The target is an ANTAR domain-containing protein from Bacillota.

Target sequence: MLHVLLVSTSEKTTGILKEYLNMEDCMNITACKTASRARRTALETAFDMIIINYPLADEREYELPQDLAEKSDASIMLMVPAEVYDIIADRMEKAGIYVLLKPVNKTVLLCVLRFAIVTQKRIRAMRMRNRSLKDRLSEIKVINQAKCLLMEHEQLSEAQAHRYLEKRAMDSQMSRLQVAEQLLKKYQLP

Starting binder sequence: DDDDDDDAEEEAEQLEAQLKALLIFMLRRQGFSDEEMAEIAAALLPEIRAIIQEAFSDDDDDEFI

Predicted structure:
């Protein structure tokens, strides 16, 4: 399920974007009409994709896209009129923000949407892999700390401390991590 | 028409180059290492090409929004 934020004053444009996004599976779409609402909404919800259709009534300096890019991992794309495109496109694209010149060719828009979807899925998979590795390392660290405390305070060998953790986990119907966490509280409480 | 085929092929090549450049900027924005960026890019480039080839094979959908 991908979460998409649409920022547009135009209900017609919002409707068209919803139609195209609903051609792809598993989309959850939130729409708003102002930059200030978009900023607040993005603080409350983690979006995978943000589409901003300029002009916006409460934004004249085009700061919203970069502000969101600094605080979010979302794919961000802009739809801008010709008068603005040459002014901002280079800066935005170097910031990782895709800029579409209005009126937008349907073929190009669909390609860019699919690109953003597959890109965000790959980024999410990499971040999940990295988090899983960090969680495993943290677990090993906590278990090893508990073994060290057992060896120090109970005069156990490493093998004895290992068996103690396994036995207590089995007897308590708890994971070794949960037992280790209990032991850290016991020995490290002042 | 040979001219029409050349124009569509040029548009597809230009879009592919733009998306490749944007991918690199997007990945750098998100703080991936060079090795992580290479892994993600290697996986995505064939998918990007497939998306573009599929989109530009349909002659009847030249609409603007």
């Amino acid at each position: 399920m991908l979460h998409v934020l649409l920022v547009s004053t135009s209900e017609k444009t919002t409707g068209i974007l919803k139609e195209y996004l609903n051609m792809e599976d598993c989309m959850n779409i939130t729409a708003c009409k102002t930059a200030s609402r978009a900023r607040r909404t993005a603080l409350e919800t983690a979006f995978d994709m943000i589409i901003i259709n300029y002009p916006l009534a409460d934004e004249r300096e085009y700061e919203l896209p970069q502000d969101l890019a600094e605080k979010s991992d979302a794919s961000i794309m802009l739809m801008v009129p010709a008068e603005v495109y040459d002014i901002i496109a280079d800066r935005m694209e170097k910031a990782g923000i895709y800029v579409l010149l209005k009126p937008v060719n349907k073929t190009v828009l669909l390609c860019v949407l699919r690109f953003a979807i597959v890109t965000q899925k790959r980024i999410r998979a990499m971040r999940m892999r990295n988090r899983s590795l960090k969680d495993r390392l943290s677990e090993i660290k906590v278990i090893n700390q508990a073994k060290c405390l057992l060896m120090e305070h109970e005069q156990l060998s490493e093998a004895q401390a290992h068996r103690y953790l396994e036995k207590r986990a089995m007897d308590s119907q708890m994971s070794r991590l949960q037992v280790a966490e209990q032991l850290l509280k016991k020995y490290q409480l002042p | 028409d040979d001219d029409d085929d050349d124009d569509a092929e040029e548009e597809a090549e230009q879009l592919e180059a733009q998306l490749k450049a944007l991918l690199i900027f997007m990945l750098r924005r998100q703080g991936f290492s060079d090795e992580e960026m290479a892994e993600i890019a290697a996986a995505l480039l064939p998918e990007i090409r497939a998306i573009i080839q599929e989109a530009f094979s349909d002659d009847d959908d030249d609409e603007f929004i």

All structures here are computed, and every effect on binding is a prediction that no experiment has checked.

## Design 1: F25Y

We begin with the starting binder as our baseline. F25Y adds a hydroxyl to a ring in its first helix that rests against target E93 and K94. Predicted binding is about the same, so the baseline stays. Tyrosine keeps both neighbors, suggesting that the hydroxyl adds little.

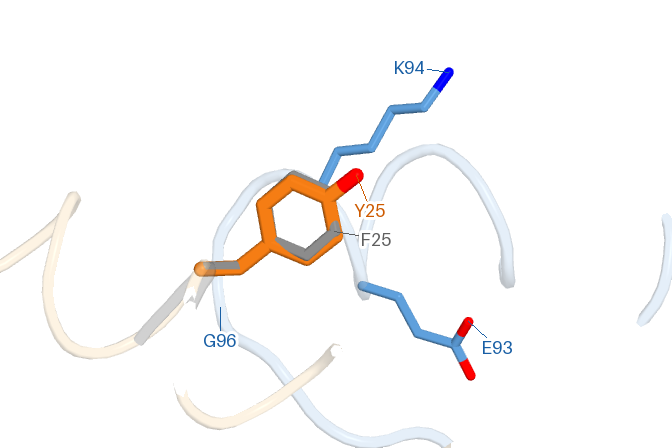
F25Y, with the old side chain in gray, the new one in orange and target E93, K94 and G96 in blue. Here and below, any dashes link polar atoms that lie close in one sampled model; the description keeps to bonds found in a majority of the models.

## Design 2: R29E

R29E reverses the charge of a binder loop residue that hydrogen-bonds to the target backbone at A69, S72 and A74. The design is expected to bind about as well, and we keep arginine. Glutamate loses those bonds and only grazes target A95 and G96. New contacts from the first helix, including ones to target V112 and A116, may compensate.

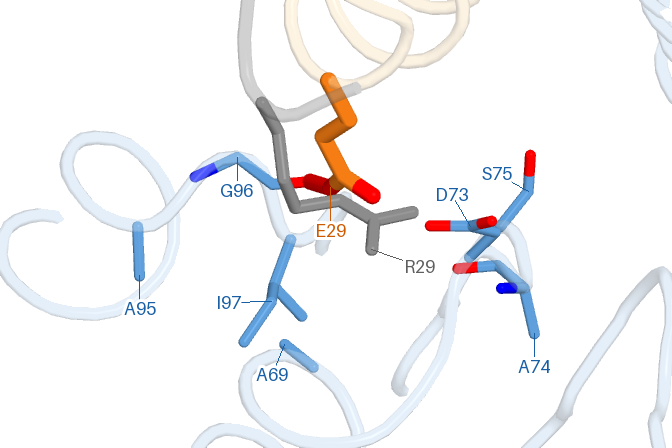
R29E, shown with target residues including A69, A74, A95 and G96.

## Design 3: L19D

In the first helix, L19D replaces a leucine lying against target Y98 and F115. This is a far poorer predicted binder, and we discard it. Aspartate still meets F115 but no longer reaches Y98. A short, charged side chain probably fills this aromatic patch badly.

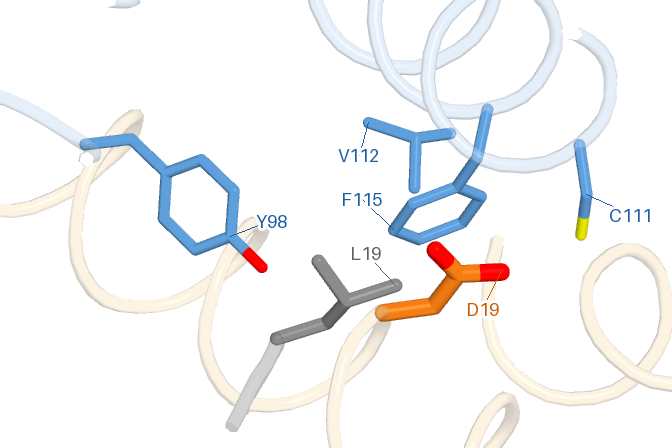
L19D among target Y98, C111, V112 and F115.

## Design 4: L23D

One turn along, L23D changes another leucine touching target F115. The result is expected to be a weaker binder, so leucine stays. Aspartate retains the contact, which suggests that the cost comes from holding a charge against a nonpolar ring.

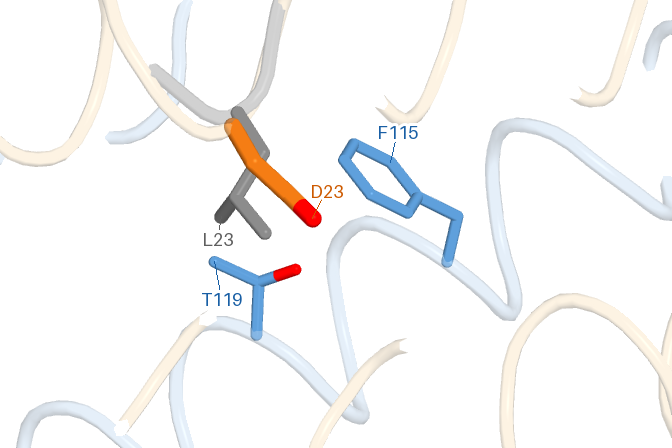
L23D beside target F115 and T119.

## Design 5: L19V

L19V returns to the leucine against target Y98 and F115, now with a smaller hydrophobic replacement. It is expected to be a much weaker binder than the baseline and is dropped. Like aspartate, valine keeps F115 and loses Y98. Charge cannot explain both results, so leucine's length and shape probably matter.

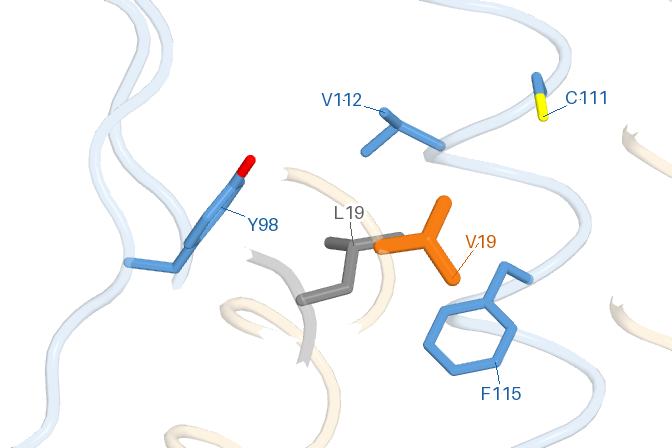
L19V with target Y98, C111, V112 and F115.

## Design 6: I65W

I65W enlarges the binder's last residue, which touches target I16 and Y20 and shares a backbone hydrogen bond with V104. Predicted binding hardly moves, and isoleucine remains. Tryptophan preserves that bond and the I16 contact, trading Y20 for target T13, L17, M79 and L109. The site seems to accept extra bulk without rewarding it.

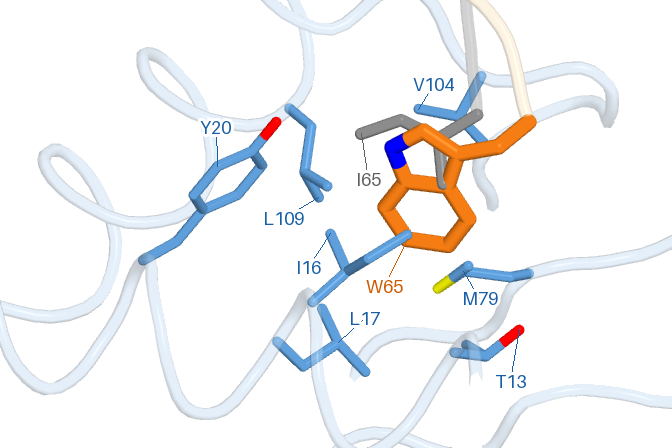
I65W amid target T13, I16, L17, Y20, M79, V104 and L109.

## Design 7: Q18D

Binder Q18, in the first helix, only brushes target Y98, and Q18D makes it shorter and acidic. We get a comparable predicted binder and leave the baseline alone. Aspartate has no lasting target contact, but there was probably little to lose.

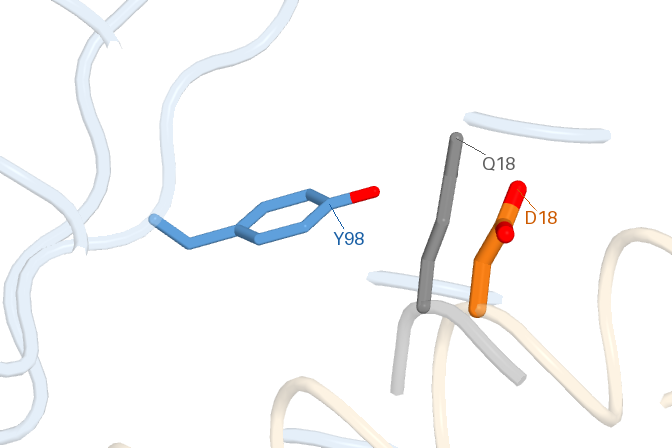
Q18D, shown with target Y98.

## Design 8: I52Y

In the second helix, I52Y puts an aromatic ring where isoleucine just skims target C111. Binding is expected to be similar, so the edit is set aside. Tyrosine finds no stable partner on the target, suggesting that this position is peripheral.

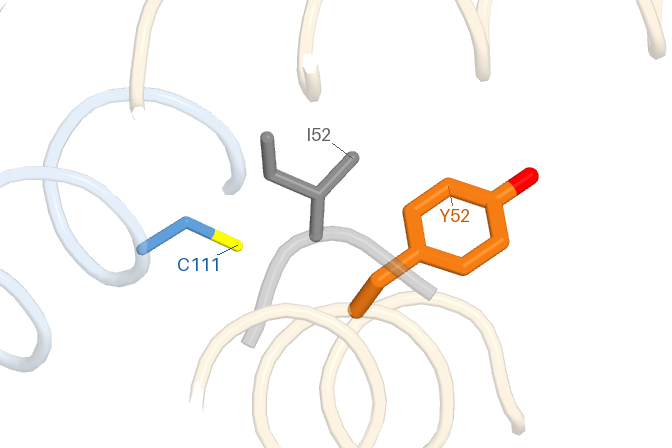
I52Y, shown with target C111.

## Design 9: I51W

Next door, I51W replaces a residue nestled against target C111, R114 and V118. Predicted binding is essentially unchanged, as is our baseline. Tryptophan exchanges C111 for target F115, while binder E54 loses its salt bridge to R114 and binder E63 gains one to target K106. The gains and losses may cancel.

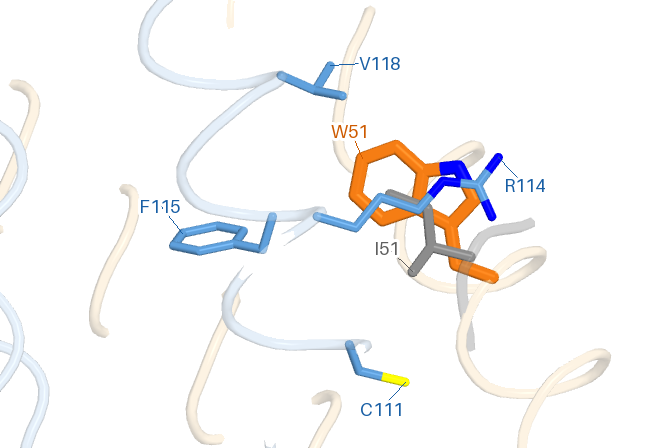
I51W alongside target C111, R114, F115 and V118.

## Design 10: R29K

R29K keeps the positive charge where arginine bonds to the backbone of target A69, S72 and A74. This is a better predicted binder, and it becomes the baseline. Lysine retains the bonds to A69 and S72. Elsewhere, binder F25 picks up target A95 and G96, and binder E63 forms a salt bridge with target K106. Since glutamate was tolerated here, the gain may owe more to how the surroundings settle than to charge.

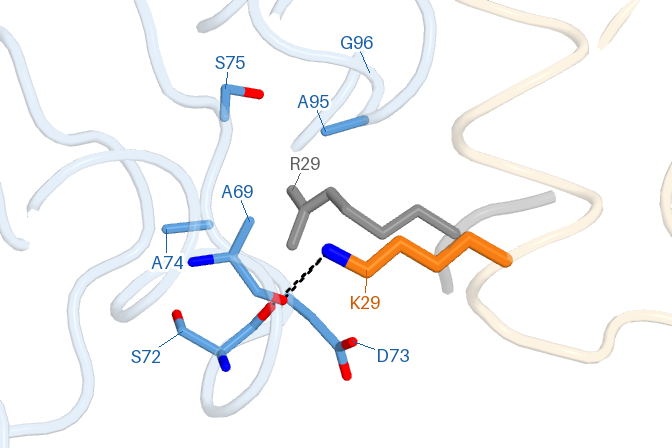
R29K with target residues including A69, S72, D73 and A74.

## Design 11: I65V

With K29 in place, I65V trims the terminal isoleucine, which touches target I16 and bonds to the backbone of V104. The design is a poorer predicted binder and is not kept. Valine holds both interactions and adds target L109, so its own contacts do not explain the decline. Distant changes may contribute: binder Q18 loses a hydrogen bond to target Y98, and binder M26 leaves target F115.

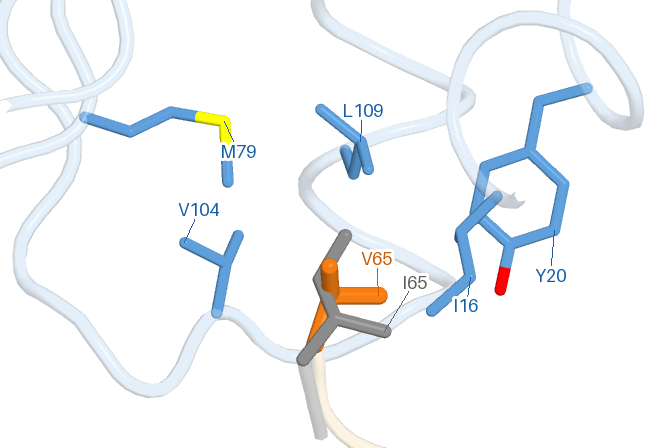
I65V among target I16, Y20, M79, V104 and L109.

## Design 12: I48M

I48M places a longer, more flexible side chain where the second helix meets target F115. It is expected to be a stronger binder, so the baseline now carries R29K/I48M. Methionine still touches F115, but the first helix changes partners. Binder L19 trades target Y98 for V112, and binder L22 trades target G96 and F115 for V112 and A116. Methionine may let the helices seat better on this hydrophobic surface. Apparently L19 can also do its job without touching Y98.

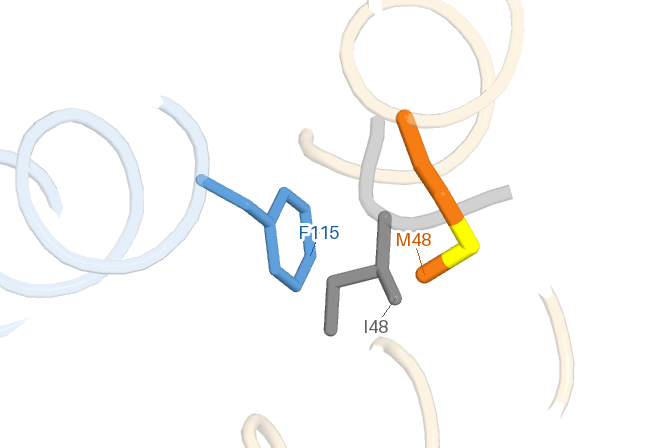
I48M next to target F115.

## Design 13: Q18E

In this baseline, binder Q18 hydrogen-bonds to target Y98, and Q18E turns its amide into a carboxylate. Predicted binding stays level, and we retain glutamine. Glutamate also bonds to Y98, probably because it has the same reach and can accept a hydrogen bond from the hydroxyl.

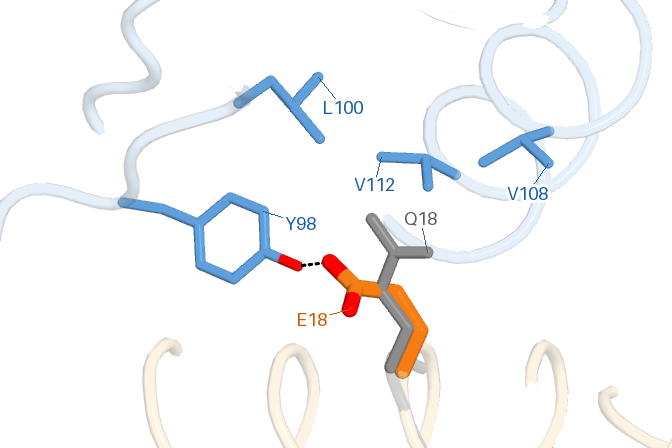
Q18E with target Y98, L100, V108 and V112.

## Design 14: F64Y

F64Y alters a ring in the binder's tail that lies along target P103, V104 and N105. The design is expected to bind much like the baseline, which stands. Tyrosine makes the same contacts, so the ring itself likely does the work.

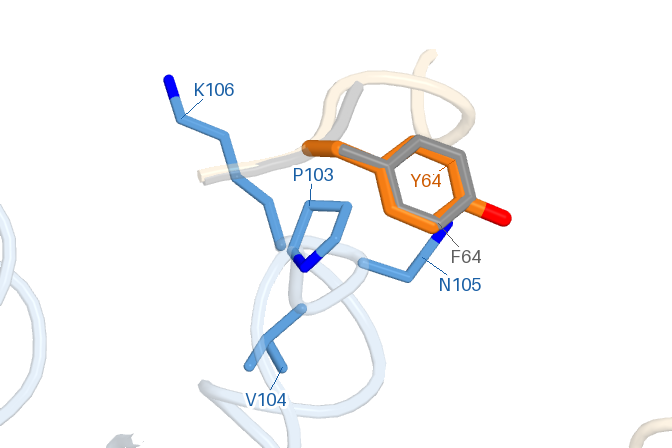
F64Y beside target P103, V104, N105 and K106.

## Design 15: L44F

L44F enlarges a second-helix leucine tucked among target F115, V118, T119 and R122. The outcome is a far poorer predicted binder, and leucine stays. Phenylalanine loses V118, while binder F32 loses target R127 and binder E36 loses target M126 and N130. The rigid ring may wedge that end of the binder away.

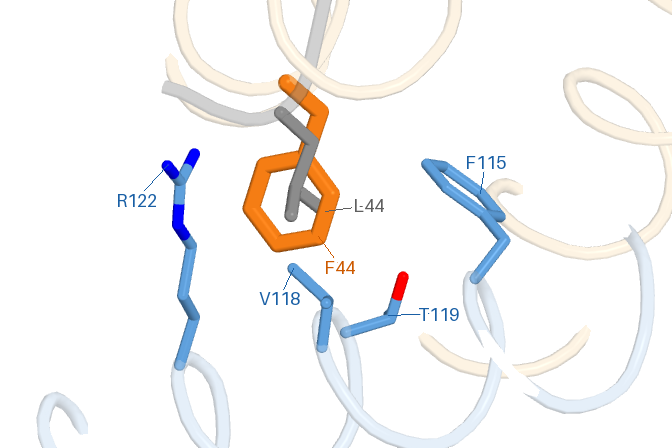
L44F among target F115, V118, T119 and R122.

## What the predictions favor

The best design overall carries R29K/I48M and is expected to be a stronger binder than the start, with a confidently modeled interface.

Final sequence: DDDDDDDAEEEAEQLEAQLKALLIFMLRKQGFSDEEMAEIAAALLPEMRAIIQEAFSDDDDDEFI

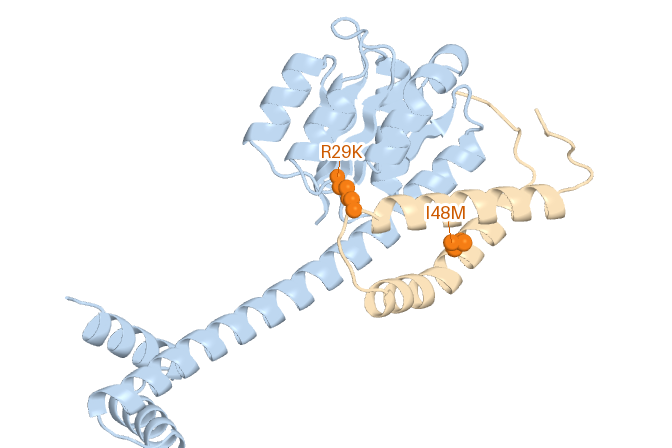
The whole final complex, with the target in pale blue, the binder in pale orange and the R29K/I48M side chains as orange spheres.

The predictions favor a closely fitted hydrophobic face against the target helix running through V112, F115 and T119. That means leucine at binder positions 19, 23 and 44, and methionine over isoleucine at 48. In the loop, they prefer lysine at 29, bonding to the target backbone. Binder E39, E47 and E54 pair with target R129, R122 and R114, though no edit tests them directly.

In the tail, binder position 65 accepts isoleucine or the larger tryptophan. Positions 25 and 64 take phenylalanine or tyrosine, while 18, 51 and 52 tolerate the replacements tried without benefit. What the predictions advise against is aspartate at 19 or 23, shortening 19 or 65 to valine, and crowding position 44 with phenylalanine.